# Tuning a minibinder against an OB-fold protein

The target is an OB-fold domain-containing protein from Alphaproteobacteria, possibly a single domain of it. Every structure and binding outcome described here is computed, not measured.

Target sequence: MTEIRLPPDALLHLVTDRWTEPFWAAAREHRLTAARCAGCATYRMPPTPFCPRCHAQALDWPTLSGRGTLYSFTVVRRLAMAGAEAHLPYVPCVVTPDDAPDVRLISCLVGCTTDRIRIGMALHVGWHDRPDGITTHHFRPREPS

Starting design: MSKMEEFLELAKEQAKNYPGDESDDEFEEDAKELAEQFKKGTYRPDLDMTPKQEAAAALAYFFFGQ

Co-folded model of the target and the binder:
Amino acid sequence: MTEIRLPPDALLHLVTDRWTEPFWAAAREHRLTAARCAGCATYRMPPTPFCPRCHAQALDWPTLSGRGTLYSFTVVRRLAMAGAEAHLPYVPCVVTPDDAPDVRLISCLVGCTTDRIRIGMALHVGWHDRPDGITTHHFRPREPS
Amino acid sequence: MSKMEEFLELAKEQAKNYPGDESDDEFEEDAKELAEQFKKGTYRPDLDMTPKQEAAAALAYFFFGQ
């Protein structure tokens, strides 16, 4: 019933490092990527120094379509801060990218009312360009074309 | 109410939307562990996690991700 809001930027403490920098670089170009082992193609997101399957370190970062499927979600209706109602409700979620099914991506859902949320619903990635130069992802319902 | 208490109350409330037969105490302990993982930066997705557990993980990310 209630329109879903984007959470405030202050909730996301974003630490970049050399292992995650390719993800954030692509995000600034509005491209969704995921770390994939260059040796055996196993995805590991967040990236770790060693592949859990073959122990190789090398990663590539294929660009994903941006299509995904809602795996799970939580509706948050409280936020202890001034101006909180502009950001409520917000919806933390887990998205399975359609072309990387072993990846469970933590994001947030926007673009619908809370009564329309359904596990398994089709989503597409959207982007929020923050004033500090960081770009974050979110997902919204995908309209059939 | 403390941040941890607020997180746990919401996580347990939202867990009611998912199938599962673990006790509230068992789920609460799982949720606390997820929160600690996000505080320490050690969280890793596990494909054996249920949608209920993943919903708690997503919530913990926004509450405690540091």
């Amino acid at each position: 019933m209630t329109e879903i809001r984007l959470p405030p930027d202050a909730l996301l403490h974003l630490v970049t490092d050399r292992w995650t920098e390719p993800f954030w670089a692509a995000a600034r170009e509005h491209r969704l990527t995921a770390a994939r082992c260059a040796g055996c193609a196993t995805y590991r997101m967040p990236p770790t120094p060693f592949c859990p399957r073959c122990h190789a370190q090398a990663l590539d970062w294929p660009t994903l379509s941006g299509r995904g499927t809602l795996y799970s979600f939580t509706v948050v209706r409280r936020l202890a801060m001034a101006g909180a109602e502009a950001h409520l409700p917000y919806v933390p979620c887990v998205v399975t990218p359609d072309d990387a099914p072993d990846v469970r991506l933590i994001s947030c859902l926007v673009g619908c009312t809370t009564d329309r949320i359904r596990i398994g619903m089709a989503l597409h990635v959207g982007w929020h360009d923050r004033p500090d130069g960081i770009t974050t992802h979110h997902f919204r319902p995908r309209e059939p074309s | 109410m403390s941040k941890m208490e607020e997180f746990l109350e919401l996580a347990k409330e939202q867990a009611k939307n998912y199938p599962g037969d673990e006790s509230d105490d068992e789920f609460e302990e799982d949720a606390k562990e997820l929160a600690e993982q996000f505080k320490k930066g050690t969280y890793r997705p596990d494909l054996d996690m249920t949608p209920k557990q993943e919903a708690a993980a997503a919530l913990a990310y926004f509450f405690f991700g540091q």

The 66-residue binder has three helices. Helix 1 and the following loop lie along the target's stretch from Ser72 to Val76. Helix 3 crosses the target's strands, placing Ala58 against target Pro92 and Cys93, and Phe62 in a largely hydrophobic patch. The binder's Glu54 forms a salt bridge with target Arg104.

Each candidate is made from the best design so far, called the template, and compared with it.

## 1. Gln14Asn

Problem: Binder Gln14, in helix 1, touches target Thr74 and Val75 and hydrogen-bonds to the Val75 backbone. What does a shorter amide do?

Solution: Predicted affinity increases, and this candidate becomes the template. Asn14 hydrogen-bonds to target Thr74 and the Phe73 backbone. The shorter side chain probably reaches this polar strand with less flexibility to give up.

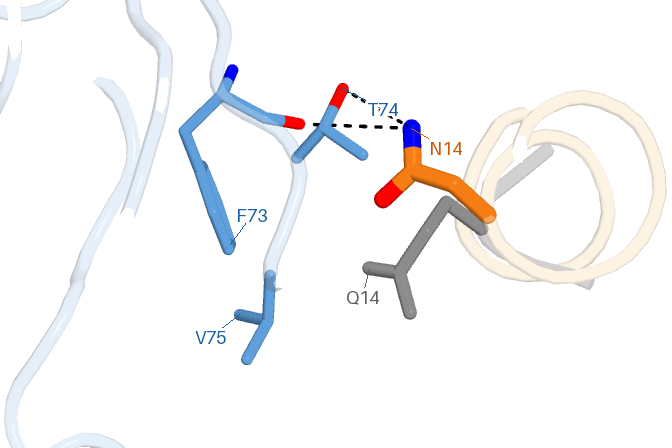
Gln14Asn beside target Phe73, Thr74 and Val75, with the old side chain gray, the new one orange and the target's residues blue. Dashes in these pictures mark polar contacts in a single prediction; some don't hold up in repeat predictions, and the text doesn't count them.

## 2. Tyr18Asn

Problem: In the loop after helix 1, binder Tyr18 rests against target Ser72 and hydrogen-bonds to the Phe73 backbone. How does asparagine compare?

Solution: The candidate ranks better, so the template now carries Gln14Asn/Tyr18Asn. Asn18 keeps both interactions, suggesting that the polar group matters more than the ring. Nearby, binder Asn17 gains contact with target Phe73, and Asn14 now hydrogen-bonds to the target's Val75 backbone.

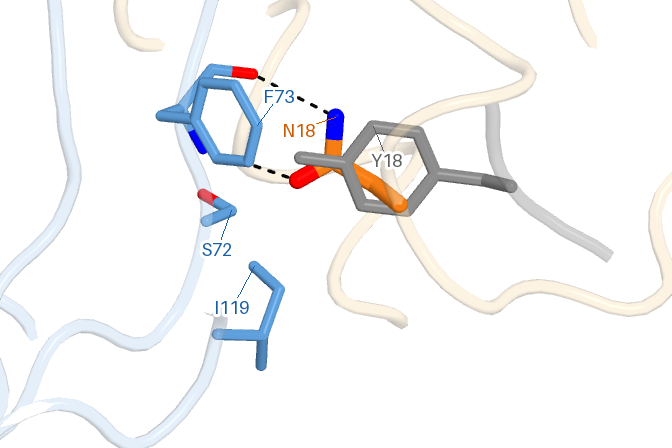
Tyr18Asn with target Ser72, Phe73 and Ile119.

## 3. Asn14Leu

Problem: Binder Asn14 touches target Thr74 and Val75 and bonds to the latter's backbone. What happens with a nonpolar residue of similar size?

Solution: Predicted affinity decreases sharply. Leu14 touches only Thr74, and binder Glu9 and Leu10 lose their hold on target Arg78. Leucine's side chain cannot hydrogen-bond, which likely leaves helix 1 less well anchored.

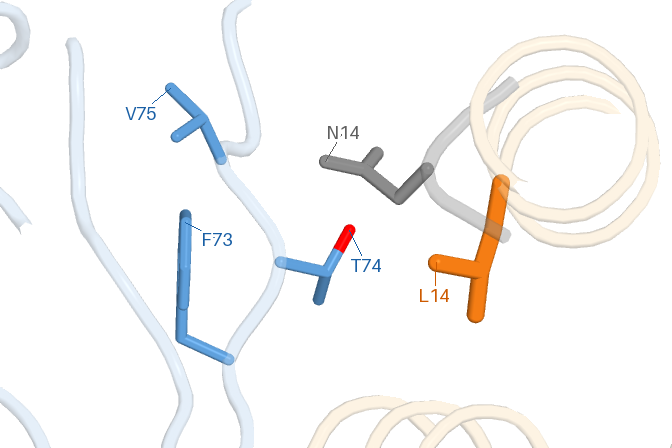
Asn14Leu with target Phe73, Thr74 and Val75.

## 4. Phe63Ile

Problem: Binder Phe63, near the end of helix 3, only grazes target Tyr90. Does swapping it for isoleucine matter?

Solution: The ranking is essentially unchanged, and the template stays. Ile63 has no lasting contact with the target, so the ring apparently contributes little.

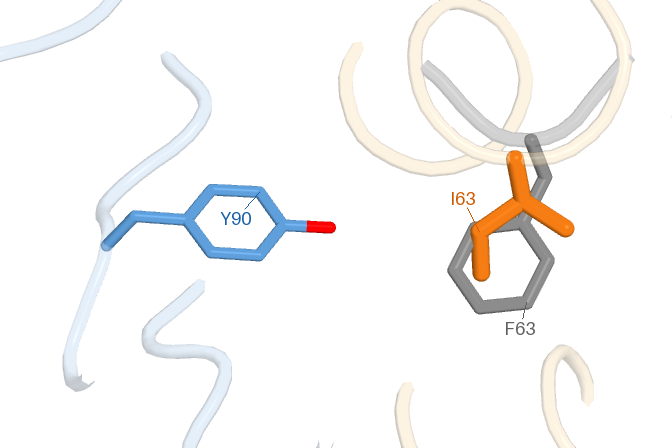
Phe63Ile with target Tyr90.

## 5. Ala57Leu

Problem: Binder Ala57, in helix 3, makes marginal contact with target Ile106. What comes of a larger hydrophobic side chain?

Solution: This candidate ranks far worse. Leu57 does meet Ile106, but binder Phe38 loses that same partner, and binder Arg44 leaves target Thr48. The added bulk probably displaces existing packing.

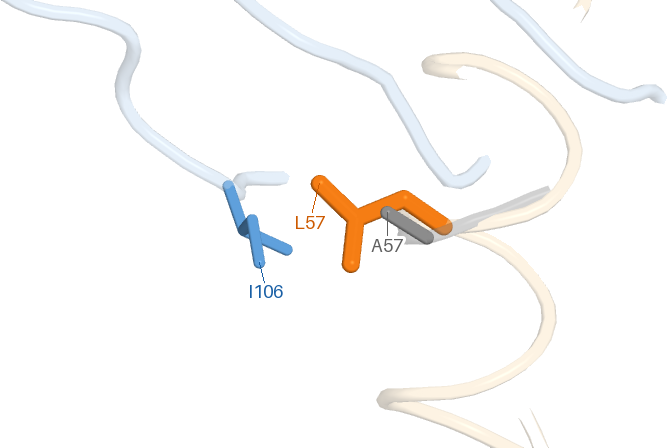
Ala57Leu with target Ile106.

## 6. Asn14Glu

Problem: The amide of binder Asn14 sits by target Thr74 and Val75. How does a longer, negatively charged side chain fare?

Solution: Predicted affinity decreases. Glu14 keeps those contacts, including the backbone hydrogen bond, and adds a salt bridge to target Arg77. However, binder Glu9, Leu10 and Glu13 all lose target Arg78. The longer residue may shift helix 1, costing more than the new charge pair returns.

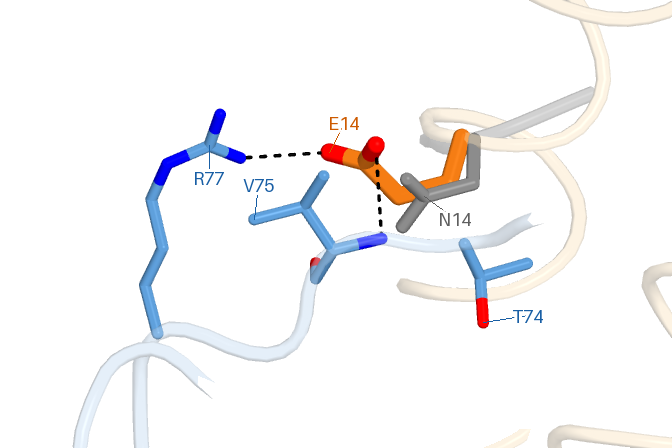
Asn14Glu with target Thr74, Val75 and Arg77.

## 7. Phe62Leu

Problem: Binder Phe62 nestles among target Pro7, Leu11, Leu12, Tyr90, Pro92 and Ser107. How does leucine do in this patch?

Solution: It ranks worse. Leu62 gains a backbone hydrogen bond with target His13 but no longer reaches Pro7, Leu12 or Ser107. The broad aromatic ring seems to fill the space more completely.

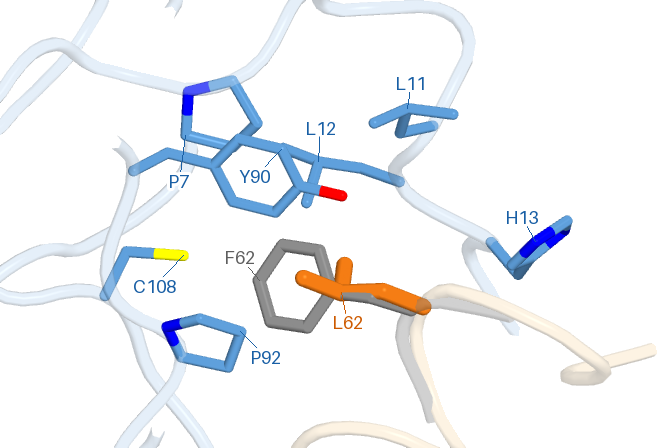
Phe62Leu with target Pro7, Leu11, Leu12, His13, Tyr90, Pro92 and Cys108.

## 8. Glu9Gln

Problem: Binder Glu9, in helix 1, forms a salt bridge with target Arg78. What is the effect of removing its charge?

Solution: Predicted affinity holds about steady, and the mutation is not kept. Gln9 only brushes Arg78. This bridge seems dispensable by itself, perhaps because binder Glu13 also pairs with that arginine.

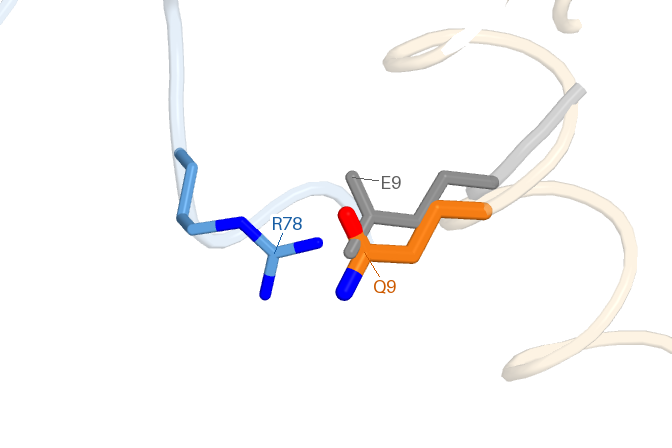
Glu9Gln with target Arg78.

## 9. Leu59Val

Problem: Binder Leu59, in helix 3, leans against target Thr74. What does the shorter valine change?

Solution: The ranking is much worse. Val59 touches target Thr74 and Pro92, while binder Leu10 and Glu13 leave target Arg78. Valine branches close to the backbone and suits helices less well, which may disturb how helices 1 and 3 sit together.

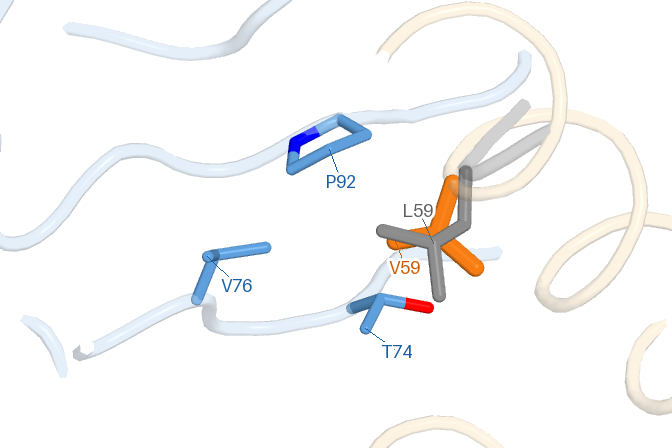
Leu59Val with target Thr74, Val76 and Pro92.

## 10. Ala57Asn

Problem: Binder Ala57 lies just within reach of target Ile106. How does a polar residue behave there?

Solution: A large decrease in predicted affinity follows. Asn57 hardly engages Ile106, binder Phe38 again loses it, and binder Leu10 and Glu13 lose target Arg78. Since leucine and asparagine both displace Phe38, size is the likely shared problem.

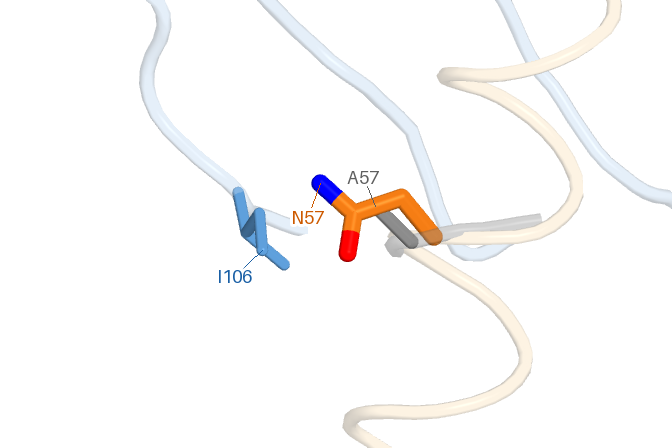
Ala57Asn with target Ile106.

## 11. Pro51Lys

Problem: At the start of helix 3, binder Pro51 sits against target Tyr71. What happens with a long, flexible lysine?

Solution: The candidate ranks worse. Lys51 keeps Tyr71 and reaches target Ile119, but binder Leu47 and Met49 lose their backbone hydrogen bonds to the target. Proline's compact, rigid ring may help position the preceding loop.

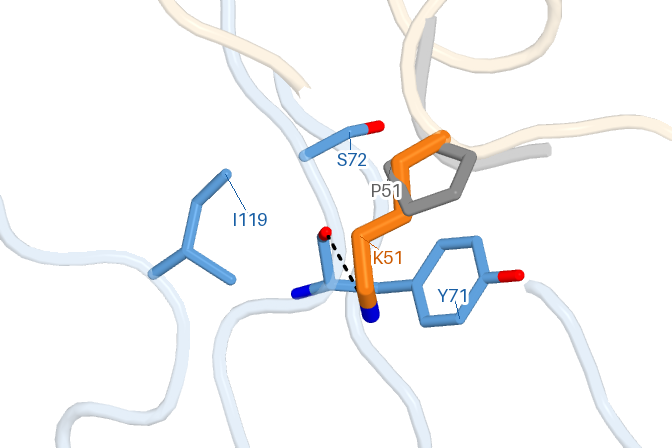
Pro51Lys with target Tyr71, Ser72 and Ile119.

## 12. Leu59Thr

Problem: Binder Leu59 offers target Thr74 a purely nonpolar contact. What if it carries a hydroxyl, as threonine?

Solution: Predicted affinity decreases, though less than with valine. Thr59 hydrogen-bonds to Thr74, yet helix 1 again loses its contacts with target Arg78. The bond may partly offset the drawbacks of a short, branched side chain.

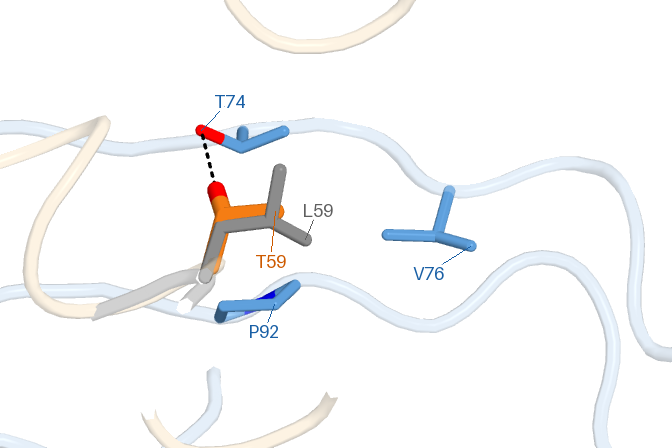
Leu59Thr with target Thr74, Val76 and Pro92.

## 13. Pro51Trp

Problem: Binder Pro51 meets the ring of target Tyr71. How does a large aromatic residue compare?

Solution: It ranks far worse. Trp51 touches target Tyr71, Ser72 and Ile119 and adds hydrogen bonds, but binder Asn14 loses target Val75, and binder Leu10 loses target Arg78. As with lysine, replacing the compact proline appears to unsettle contacts elsewhere.

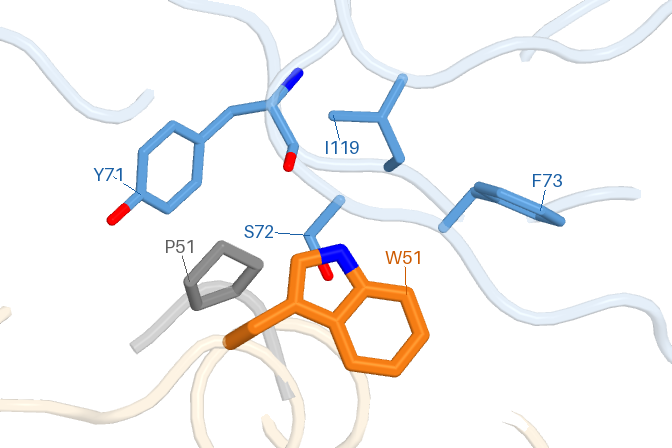
Pro51Trp with target Tyr71, Ser72, Phe73 and Ile119.

## 14. Glu22Ile

Problem: Binder Glu22, in the loop after helix 1, has no persistent contact with the target. Does isoleucine make a difference?

Solution: Predicted affinity increases, and Glu22Ile joins the template. Ile22 also stays clear of the target, and the only contact change is that binder Tyr61 loses target His13. The contacts do not explain the gain.

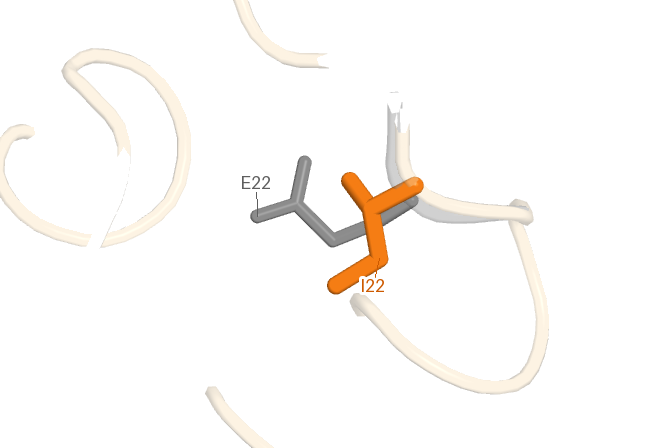
Glu22Ile, with no target residue close enough to be drawn.

## 15. Ala58Ile

Problem: Binder Ala58 faces target Pro92 and Cys93 from the middle of helix 3. What does a bulkier hydrophobic residue do?

Solution: The ranking becomes far worse. Ile58 additionally touches target Phe73, Val94 and Ile106, but binder Glu13, Asn14 and Phe38 each lose a contact. Isoleucine may act as a wedge where alanine lets the helix lie close.

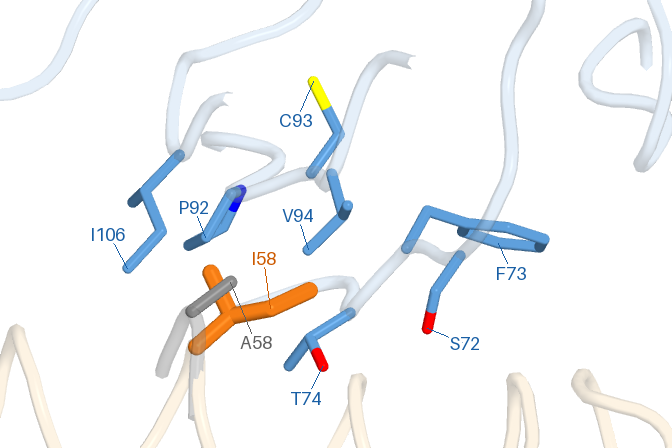
Ala58Ile with target Ser72, Phe73, Thr74, Pro92, Cys93, Val94 and Ile106.

## 16. Asn14Ala

Problem: Binder Asn14 links helix 1 to target Thr74 and Val75. What follows from trimming it to alanine?

Solution: Predicted affinity decreases. Ala14 touches Thr74 and bonds to it through the backbone, but the Val75 interactions disappear. Together, the variants here suggest a preference for a short, neutral side chain that can hydrogen-bond.

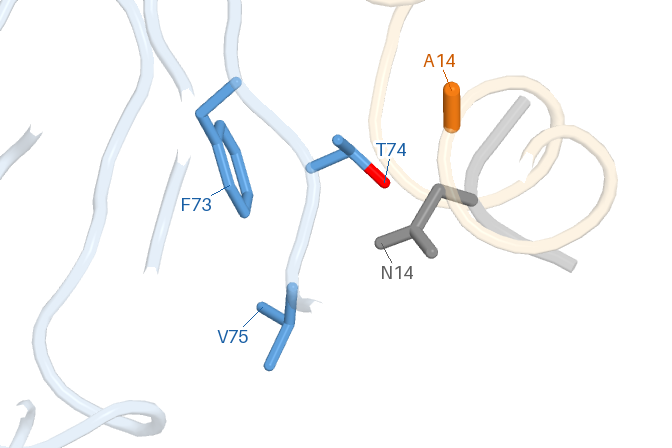
Asn14Ala with target Phe73, Thr74 and Val75.

## 17. Leu59Phe

Problem: Binder Leu59 covers target Thr74. How does the larger phenylalanine fare?

Solution: This candidate ranks much worse. Phe59 extends to target Val76, while binder Glu13 loses its bridge to target Arg78. Smaller and larger replacements both disturb that bridge, so leucine's particular shape probably matters.

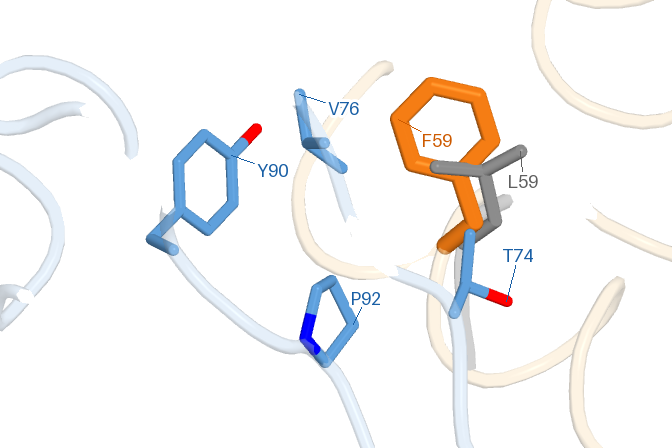
Leu59Phe with target Thr74, Val76, Tyr90 and Pro92.

## 18. Ala55Leu

Problem: Binder Ala55, in helix 3, makes backbone hydrogen bonds with target Ser72 and Thr74. What changes with leucine?

Solution: Predicted affinity decreases steeply. Leu55 presses against target Ser72, Phe73 and Thr74, but those hydrogen bonds are gone, as is the one from binder Met49 to target Arg104. The side chain likely holds the helix too far from the strand.

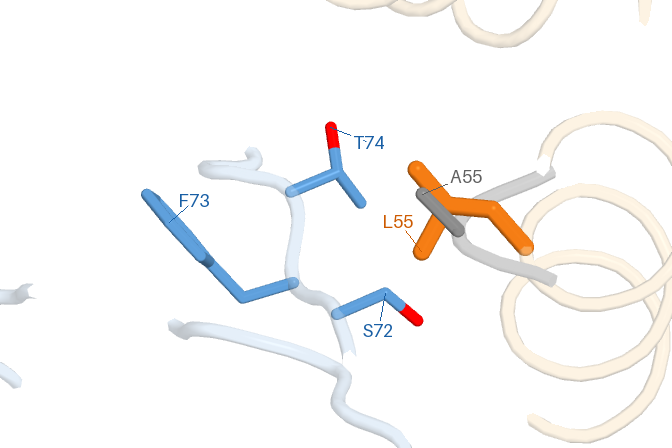
Ala55Leu with target Ser72, Phe73 and Thr74.

## The resulting design

The best design is candidate 14, carrying Gln14Asn/Tyr18Asn/Glu22Ile. It ranks far better than the start, and its interface is predicted with confidence.

Final design: MSKMEEFLELAKENAKNNPGDISDDEFEEDAKELAEQFKKGTYRPDLDMTPKQEAAAALAYFFFGQ

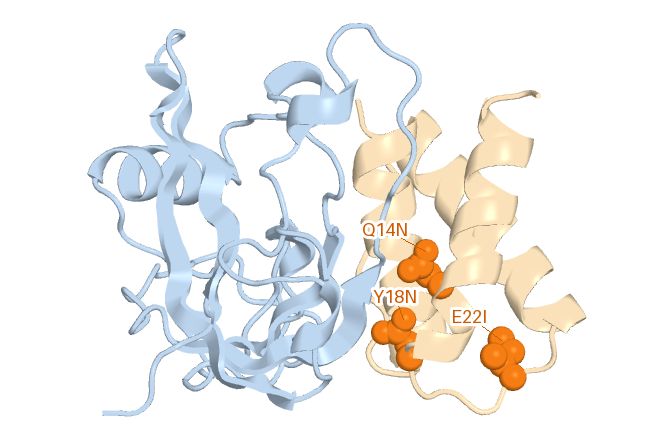
The final complex, with the target pale blue, the binder pale orange and the side chains that differ from the start shown as orange spheres.

## What this target wants

Along the target's Ser72 to Val75 stretch, the predictions favor short, neutral hydrogen-bonding side chains, with asparagine at binder positions 14 and 18.

In the binder's helix 3, they favor a close fit: alanine at 55, 57 and 58, proline at 51, leucine at 59, and phenylalanine at 62 to fill the hydrophobic patch. Binder Phe63 and Glu9 each tolerate the one change tried, and isoleucine is favored at 22 for reasons that remain unclear.

The predictions argue against enlarging those alanines or the proline, even when doing so adds contacts. Lower-ranked candidates repeatedly disturb existing interactions, notably binder helix 1 with target Arg78, binder Phe38 with target Ile106, and the loop's backbone bonds to target Tyr71 and Arg104. The favored designs keep that wider fit intact.